Shaping a nanobody against an IrrE-like protein

This site mixes oily and aromatic side chains with acidic ones, so a binder must cover nonpolar surface without leaving charges buried and unpaired. The target is an IrrE N-terminal-like domain-containing protein from Brochothrix thermosphacta, and the binder is a nanobody. All structures and outcomes here are computed rather than measured.

Target sequence: MDKIKQTALNIITKFQTNDPLKIIECLNIIIVYDDLGNSLDGFLQQVDKHFIIHVNTRKPPCPSVIAHELGHYFLHQSINHFKVSKSSLFFPLEIEQEANQFASELLLTDDMLYSMLESFHPYSIQELASHFELPVHLIELKLATLSKDDYPL

Starting nanobody: QVQLQESGGGLVQPGGSLRLSCAASGSIFIVFAMGWYRQTPGNQRELVATIGYRGKTNYADSLKGRFTISRENAENTVYLQMNSLKPEDTAIYYCKYKALDRRLLLDSYWGQGTQVTVSS

Predicted complex (target, then binder):
Amino acid sequence: MDKIKQTALNIITKFQTNDPLKIIECLNIIIVYDDLGNSLDGFLQQVDKHFIIHVNTRKPPCPSVIAHELGHYFLHQSINHFKVSKSSLFFPLEIEQEANQFASELLLTDDMLYSMLESFHPYSIQELASHFELPVHLIELKLATLSKDDYPL
Amino acid sequence: QVQLQESGGGLVQPGGSLRLSCAASGSIFIVFAMGWYRQTPGNQRELVATIGYRGKTNYADSLKGRFTISRENAENTVYLQMNSLKPEDTAIYYCKYKALDRRLLLDSYWGQGTQVTVSS
């Protein structure tokens, strides 16, 4: 099993939820809504012993932003860039892709996806995104992650 | 390209049994759902049975109890056990898969069909 998927599943089991808002409450992570300009969706910051997730008020609300920053919280605190800057700003693309994978695994478990797809209803990728209230790119990433797992063929 | 091939059709007397199978070849990666449909001349294709990846089944009401669908995930194979066959079961039987192919296209695929004929 992919390590990022296993981390997300362990967190769901530990907190008995995949809702990122409930998870940040359990972790005492502070959420702040800021105007972050036109490009940035959000970021994770550490100040002393506290963690803050900033969410951009210029963008439509999306739980995937919080889930992405939770990925940084669980996966990337030990990376030198974070130890120095105390921030997820300016992480390299590979690290951002890991946080996106974490977000997709947290928000859309295999059980959720299989339960939806086990009928012959002809869901498009766009209809899946609408149903789960997720960006299309996270649906695509989830499907791509399934292709890399050791599922029976 | 994904291709489905049915087998097990043929001629059988009323009251007899047949077992249909359908196997997939090509670029299939994950099959989320499998099913059987049948069609008589001049009519629309009708649902017989479906089975999900984890074994949840659904049957057309009129066929419940005589037909049993099953699947083997390791081989991407679906089966239809047809018992107590009646002349009205005569049709072309098609398998259908809902699958993700290796290009990450989520789509449905149909087999070529196999003839089942029940005659006295």

Residues are numbered sequentially along each chain, not by an antibody scheme. In the binder's CDR1 loop, F29 lies against target S147 and L153, I30 against L146, F32 against Y114 and L117, and A33 against E118 and F120. In CDR2, T50 meets target F120, Y53 meets Y114, and R54 pairs with acidic residues. In CDR3, K96 and K98 rest on target F120, while L100, L104 and L106 touch target L143, A144 and L117, respectively.

Every swap is made in the binder, and each step is compared with the parent sequence, the best design up to that point.

Does A33S render the binder less effective at binding the target?

Prediction: Yes, it is expected to be less effective. Alanine in this CDR1 position sits against target E118 and F120, whereas the serine variant has no reliable placement. A hydroxyl may be costly to bury beside the phenyl ring. The swap is dropped.

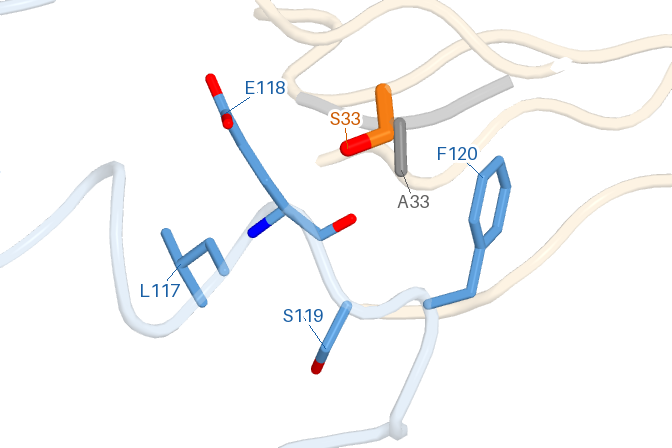
A33S beside target E118 and F120, with the old side chain gray, the new one orange and target residues blue. These views use one predicted model apiece and draw its polar contacts as dashes; the discussion ignores those that don't recur across predictions.

What happens to affinity when R54M is introduced?

Prediction: Computed affinity falls. R54 in CDR2 forms salt bridges with target D111 and E118 and a hydrogen bond with S115. Methionine is long but uncharged, and the variant's position becomes uncertain, probably because those polar links are lost. Arginine stays.

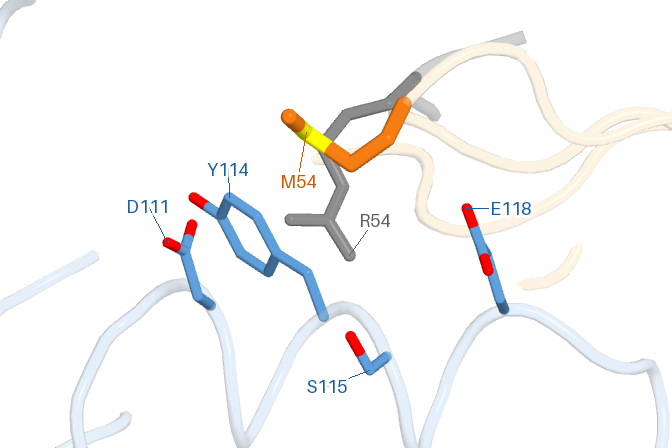
R54M with target D111, Y114, S115 and E118.

Is V31I a gain-of-affinity swap?

Prediction: Yes, modelled affinity improves. Neither side chain makes a lasting target contact from this CDR1 position. Elsewhere, binder framework residue Y37 gains contact with target F120, and binder F29 loses target S147. The contacts offer no direct explanation for the gain. V31I enters the parent sequence.

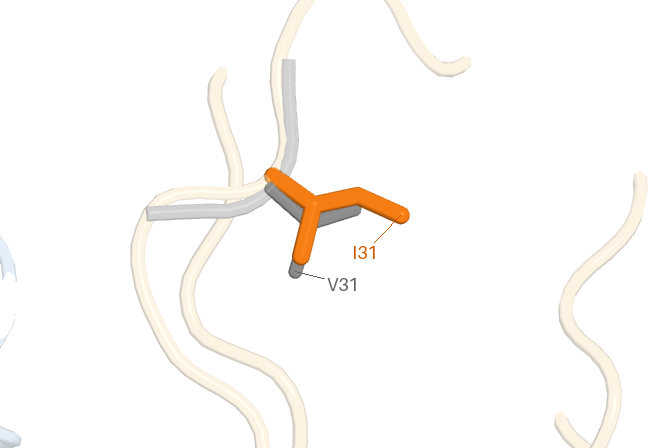
V31I, with no target residue near enough to be drawn.

Does G35S make the nanobody bind better?

Prediction: No, predicted binding is far worse. G35, at the end of CDR1, only grazes target F120, yet with serine no convincing complex forms. Glycine has no side chain, so even a small addition may crowd this spot or disturb the nanobody's fold. Glycine is retained.

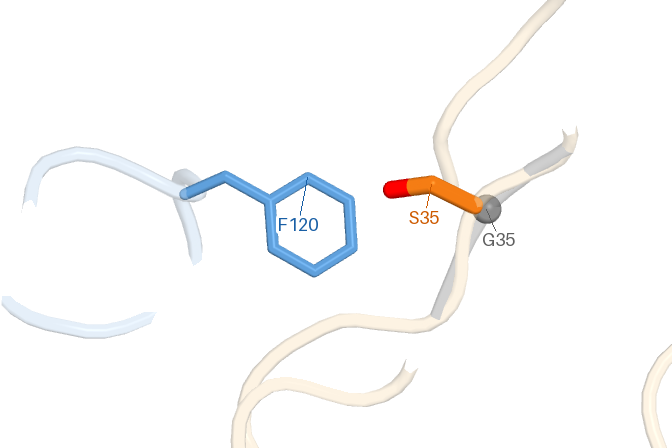
G35S near target F120, with the variant laid onto the parent's pose.

Does F32L make the binder less effective?

Prediction: Yes, it is expected to be much less effective. The ring of F32 in CDR1 spans target Y114, L117 and L146, while the leucine variant has no dependable pose. Leucine is also oily, which suggests that the ring's size and flat shape matter. F32 stays.

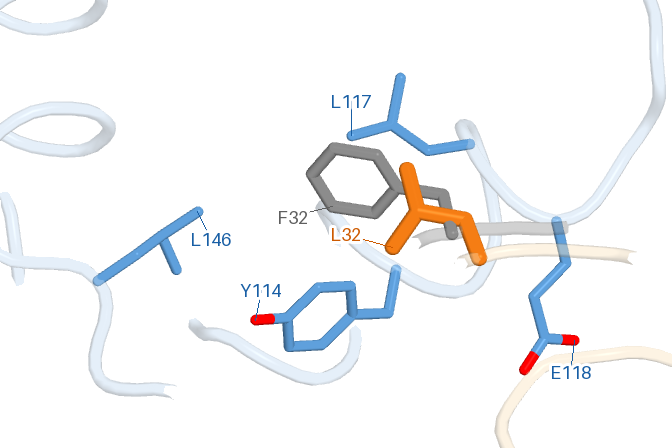
F32L among target Y114, L117, E118 and L146.

What happens to affinity when F29W, G35D, Y53W and Y97R are introduced together?

Prediction: Computed affinity falls sharply. In the parent sequence, F29 brushes target L146 and K148, Y53 lies on target Y114 and Y151, and G35 and CDR3's Y97 graze target F120. The variant cannot be placed with confidence. G35D is a suspect, given the serine result, but no swap is isolated and all four are discarded.

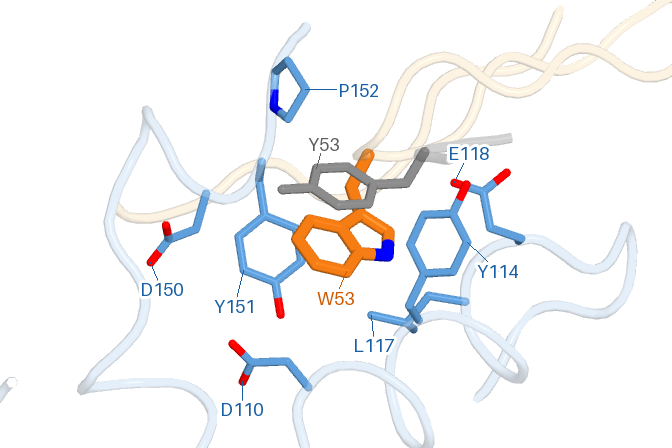
Y53W with nearby target residues including Y114, E118 and Y151.

Is Y53I a gain-of-affinity swap?

Prediction: Yes, modelled affinity improves greatly. Isoleucine at this CDR2 position keeps tyrosine's partners, target Y114 and Y151. Nearby, binder R54 now leans on target Y114 and binder K56 on target E118. A more compact hydrophobic side chain may let the whole loop settle closer. Y53I is carried forward.

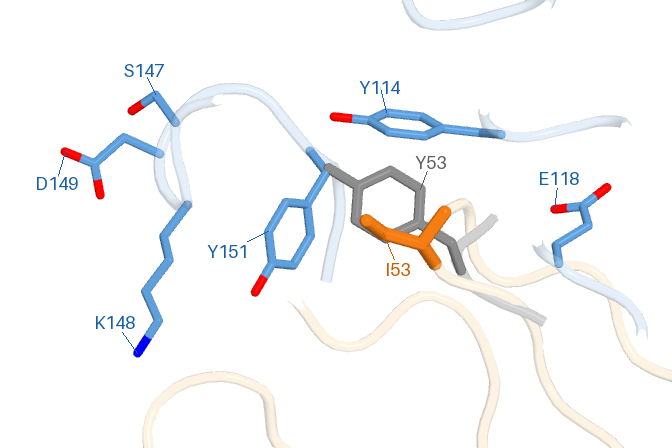
Y53I with nearby target residues including Y114, E118 and Y151.

Does S108D make the nanobody bind better?

Prediction: No, predicted binding is worse. S108 in CDR3 has no stable target partner, and aspartate only skims target F120. Binder I30, I53 and N73 all lose contact with target Y151, although binder R54 gains it. That rearrangement may account for the decline, but how aspartate causes it is unclear. Serine stays.

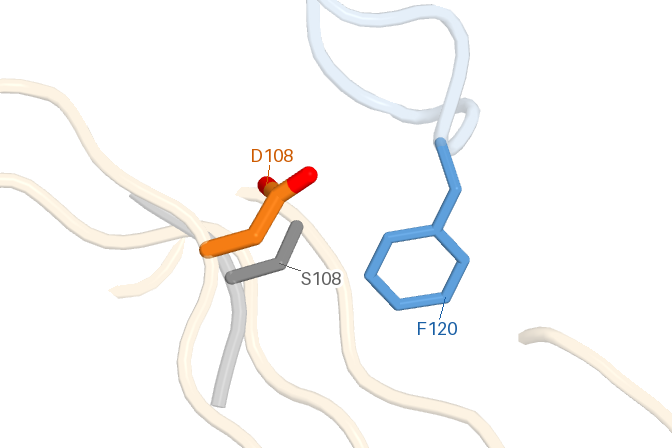
S108D near target F120.

Do F29S, A33I, K56T and R102G together render the binder less effective?

Prediction: No, it is expected to be more effective. In CDR1, position 29 trades packing on target L146 for a hydrogen bond between its backbone and that of target K148. I33 keeps alanine's contacts with target E118 and F120 and adds S119. In CDR2, T56 largely gives up lysine's contact with target E118, while binder I53 and R54 gain backbone hydrogen bonds with that glutamate and I53 also rests against it.

In CDR3, R102G removes a positive charge near target K148, plausibly easing repulsion, and binder K98 loses contact with target L117. No single swap can be credited, and all four join the parent sequence.

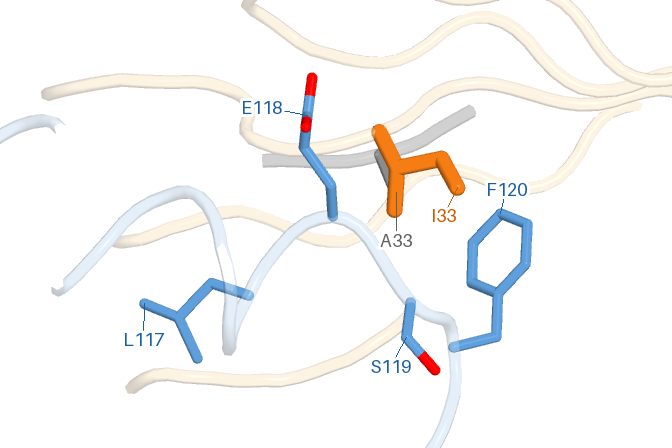
A33I beside target L117, E118, S119 and F120.

What happens to affinity with F32L, G35T, G55P and K96R combined?

Prediction: Computed affinity drops steeply. In the parent sequence, F32 covers target Y114, L117 and L146, K96 lies on target F120, and G35 and G55 lightly touch target F120 and E118, respectively. No trustworthy arrangement emerges for the variant. F32L was already damaging alone, so this step says little about the other swaps. None is kept.

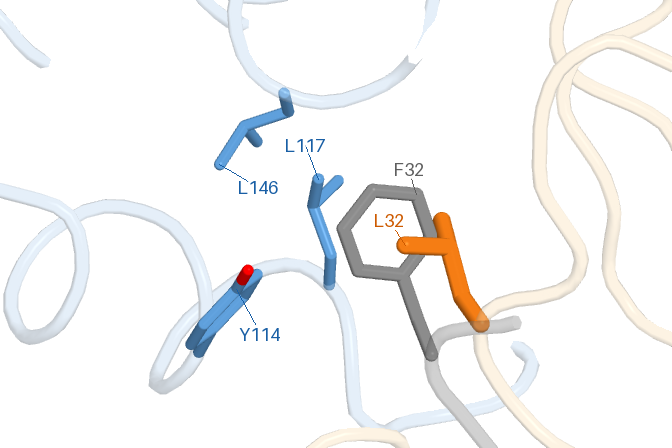
F32L with target Y114, L117 and L146.

Is L104F a gain-of-affinity swap?

Prediction: No, it reduces modelled affinity. Both side chains reach from CDR3 to A144 on a target helix. The larger ring finds no additional partner, though the contacts do not show why it does worse. Leucine remains.

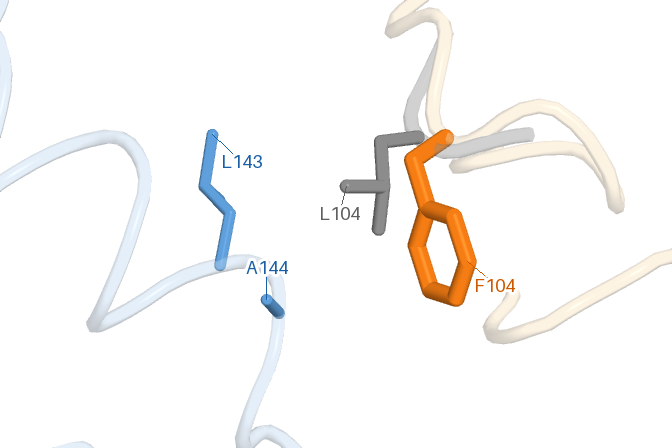
L104F beside target L143 and A144.

Does I31Y make the nanobody bind better?

Prediction: No, predicted binding is far worse. In the current parent sequence, I31 makes a backbone hydrogen bond with target Y151. Tyrosine instead presses against target Y114 and L146, and the binder shifts. Since binder F32 already uses those residues, the added ring may compete for their surface and upset the wider fit. Isoleucine stays.

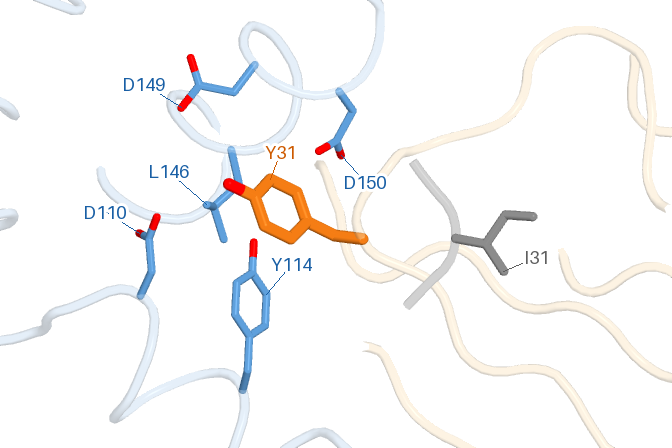
I31Y near target Y114 and L146, with the parent binder laid onto the new pose.

Does I33Y render the binder less effective?

Prediction: Yes, it is expected to be far less effective. I33 fits against target E118, S119 and F120, but the tyrosine variant finds no clear seat. This spot accommodates alanine and isoleucine, so a long ring tipped with a hydroxyl is probably too bulky, too polar or both. The swap is dropped.

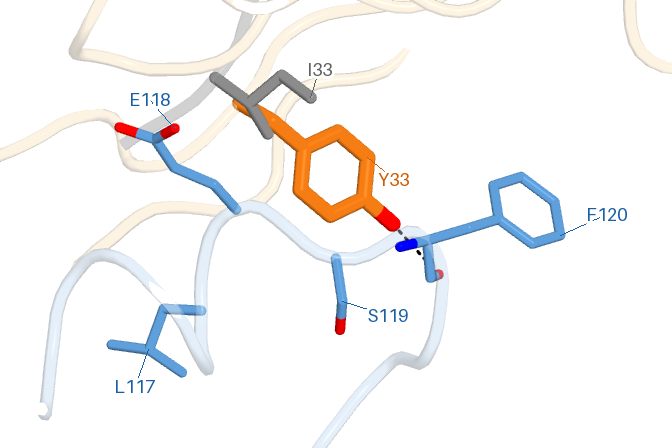
I33Y beside target L117, E118, S119 and F120.

What happens to affinity when I30Y, G35D, K96S and S108A are introduced together?

Prediction: Computed affinity falls a long way. Beforehand, I30 nestles against target L146, D150 and Y151, while K96 rests on target F120 and G35 and S108 brush it. Afterward, the binding geometry is unresolved. Added bulk at 30, a charge at 35 or a shorter side chain at 96 could each contribute, but their effects cannot be separated. The parent sequence is unchanged.

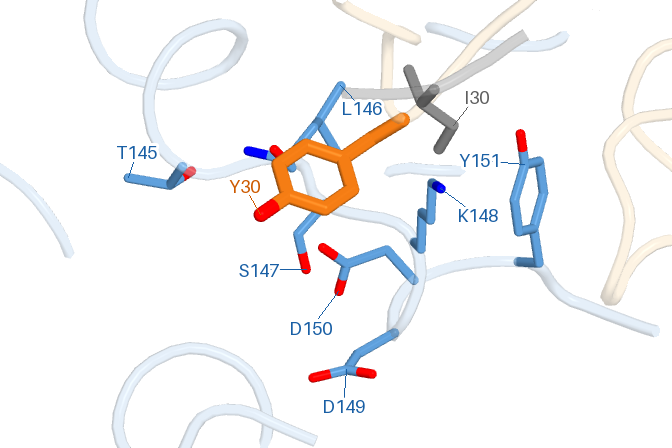
I30Y near target L146, D150 and Y151, with the variant laid onto the parent's pose.

Is I31P a gain-of-affinity swap?

Prediction: No, it greatly reduces modelled affinity. The backbone hydrogen bond with target Y151 disappears, proline makes no persistent contact, and neighboring binder I30 loses target L146. Proline lacks a backbone NH and restricts the chain's angles, either of which could disrupt this stretch of CDR1. The swap is rejected.

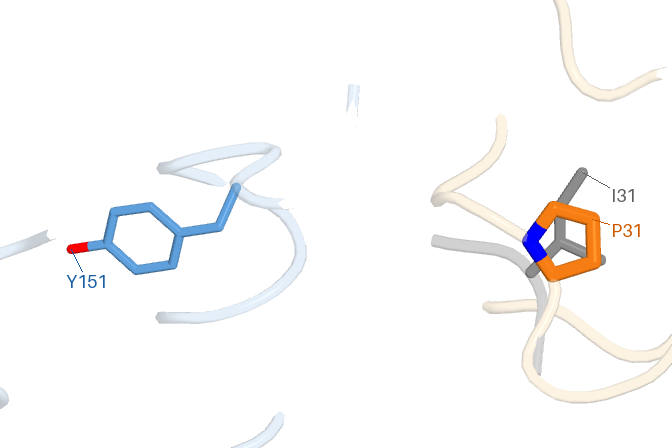
I31P near target Y151.

The best design overall carries F29S, V31I, A33I, Y53I, K56T and R102G. It is predicted to bind far better than the starting nanobody, and its interface is modelled with confidence.

Final sequence: QVQLQESGGGLVQPGGSLRLSCAASGSISIIFIMGWYRQTPGNQRELVATIGIRGTTNYADSLKGRFTISRENAENTVYLQMNSLKPEDTAIYYCKYKALDGRLLLDSYWGQGTQVTVSS

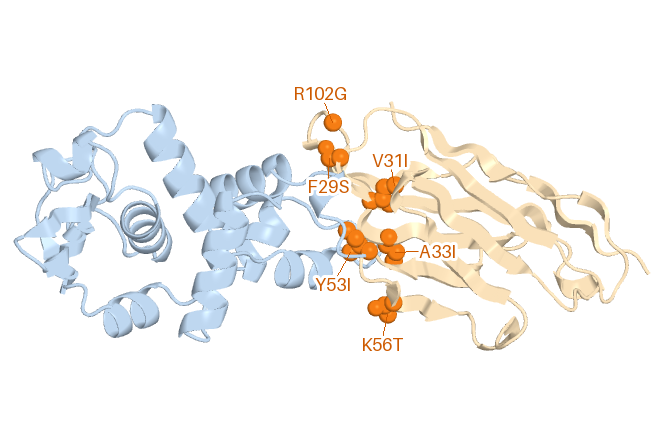
The final complex, with the target pale blue, the binder pale orange and side chains that differ from the start as orange spheres.

The predictions favor a binder that combines closely fitted nonpolar side chains with a well-placed positive charge. They favor phenylalanine at 32 over target Y114, L117 and L146, isoleucine at 53 against target Y114 and Y151, and arginine at 54 to pair with target D111 and E118. Target F120 is surrounded by binder I33, Y37, T50, K96 and K98, with a modest aliphatic side chain preferred at 33 and glycine at nearby 35. Binder I30, L100, L104 and L106 extend the nonpolar contact, while S29 and I31 provide backbone hydrogen bonds to target K148 and Y151.

The same predictions argue against serine or tyrosine at 33, tyrosine or proline at 31, leucine at 32, a side chain at 35, loss of the charge at 54, phenylalanine at 104 and aspartate at 108. Keeping positive charge away from target K148 may also help, although that change appears only alongside other swaps.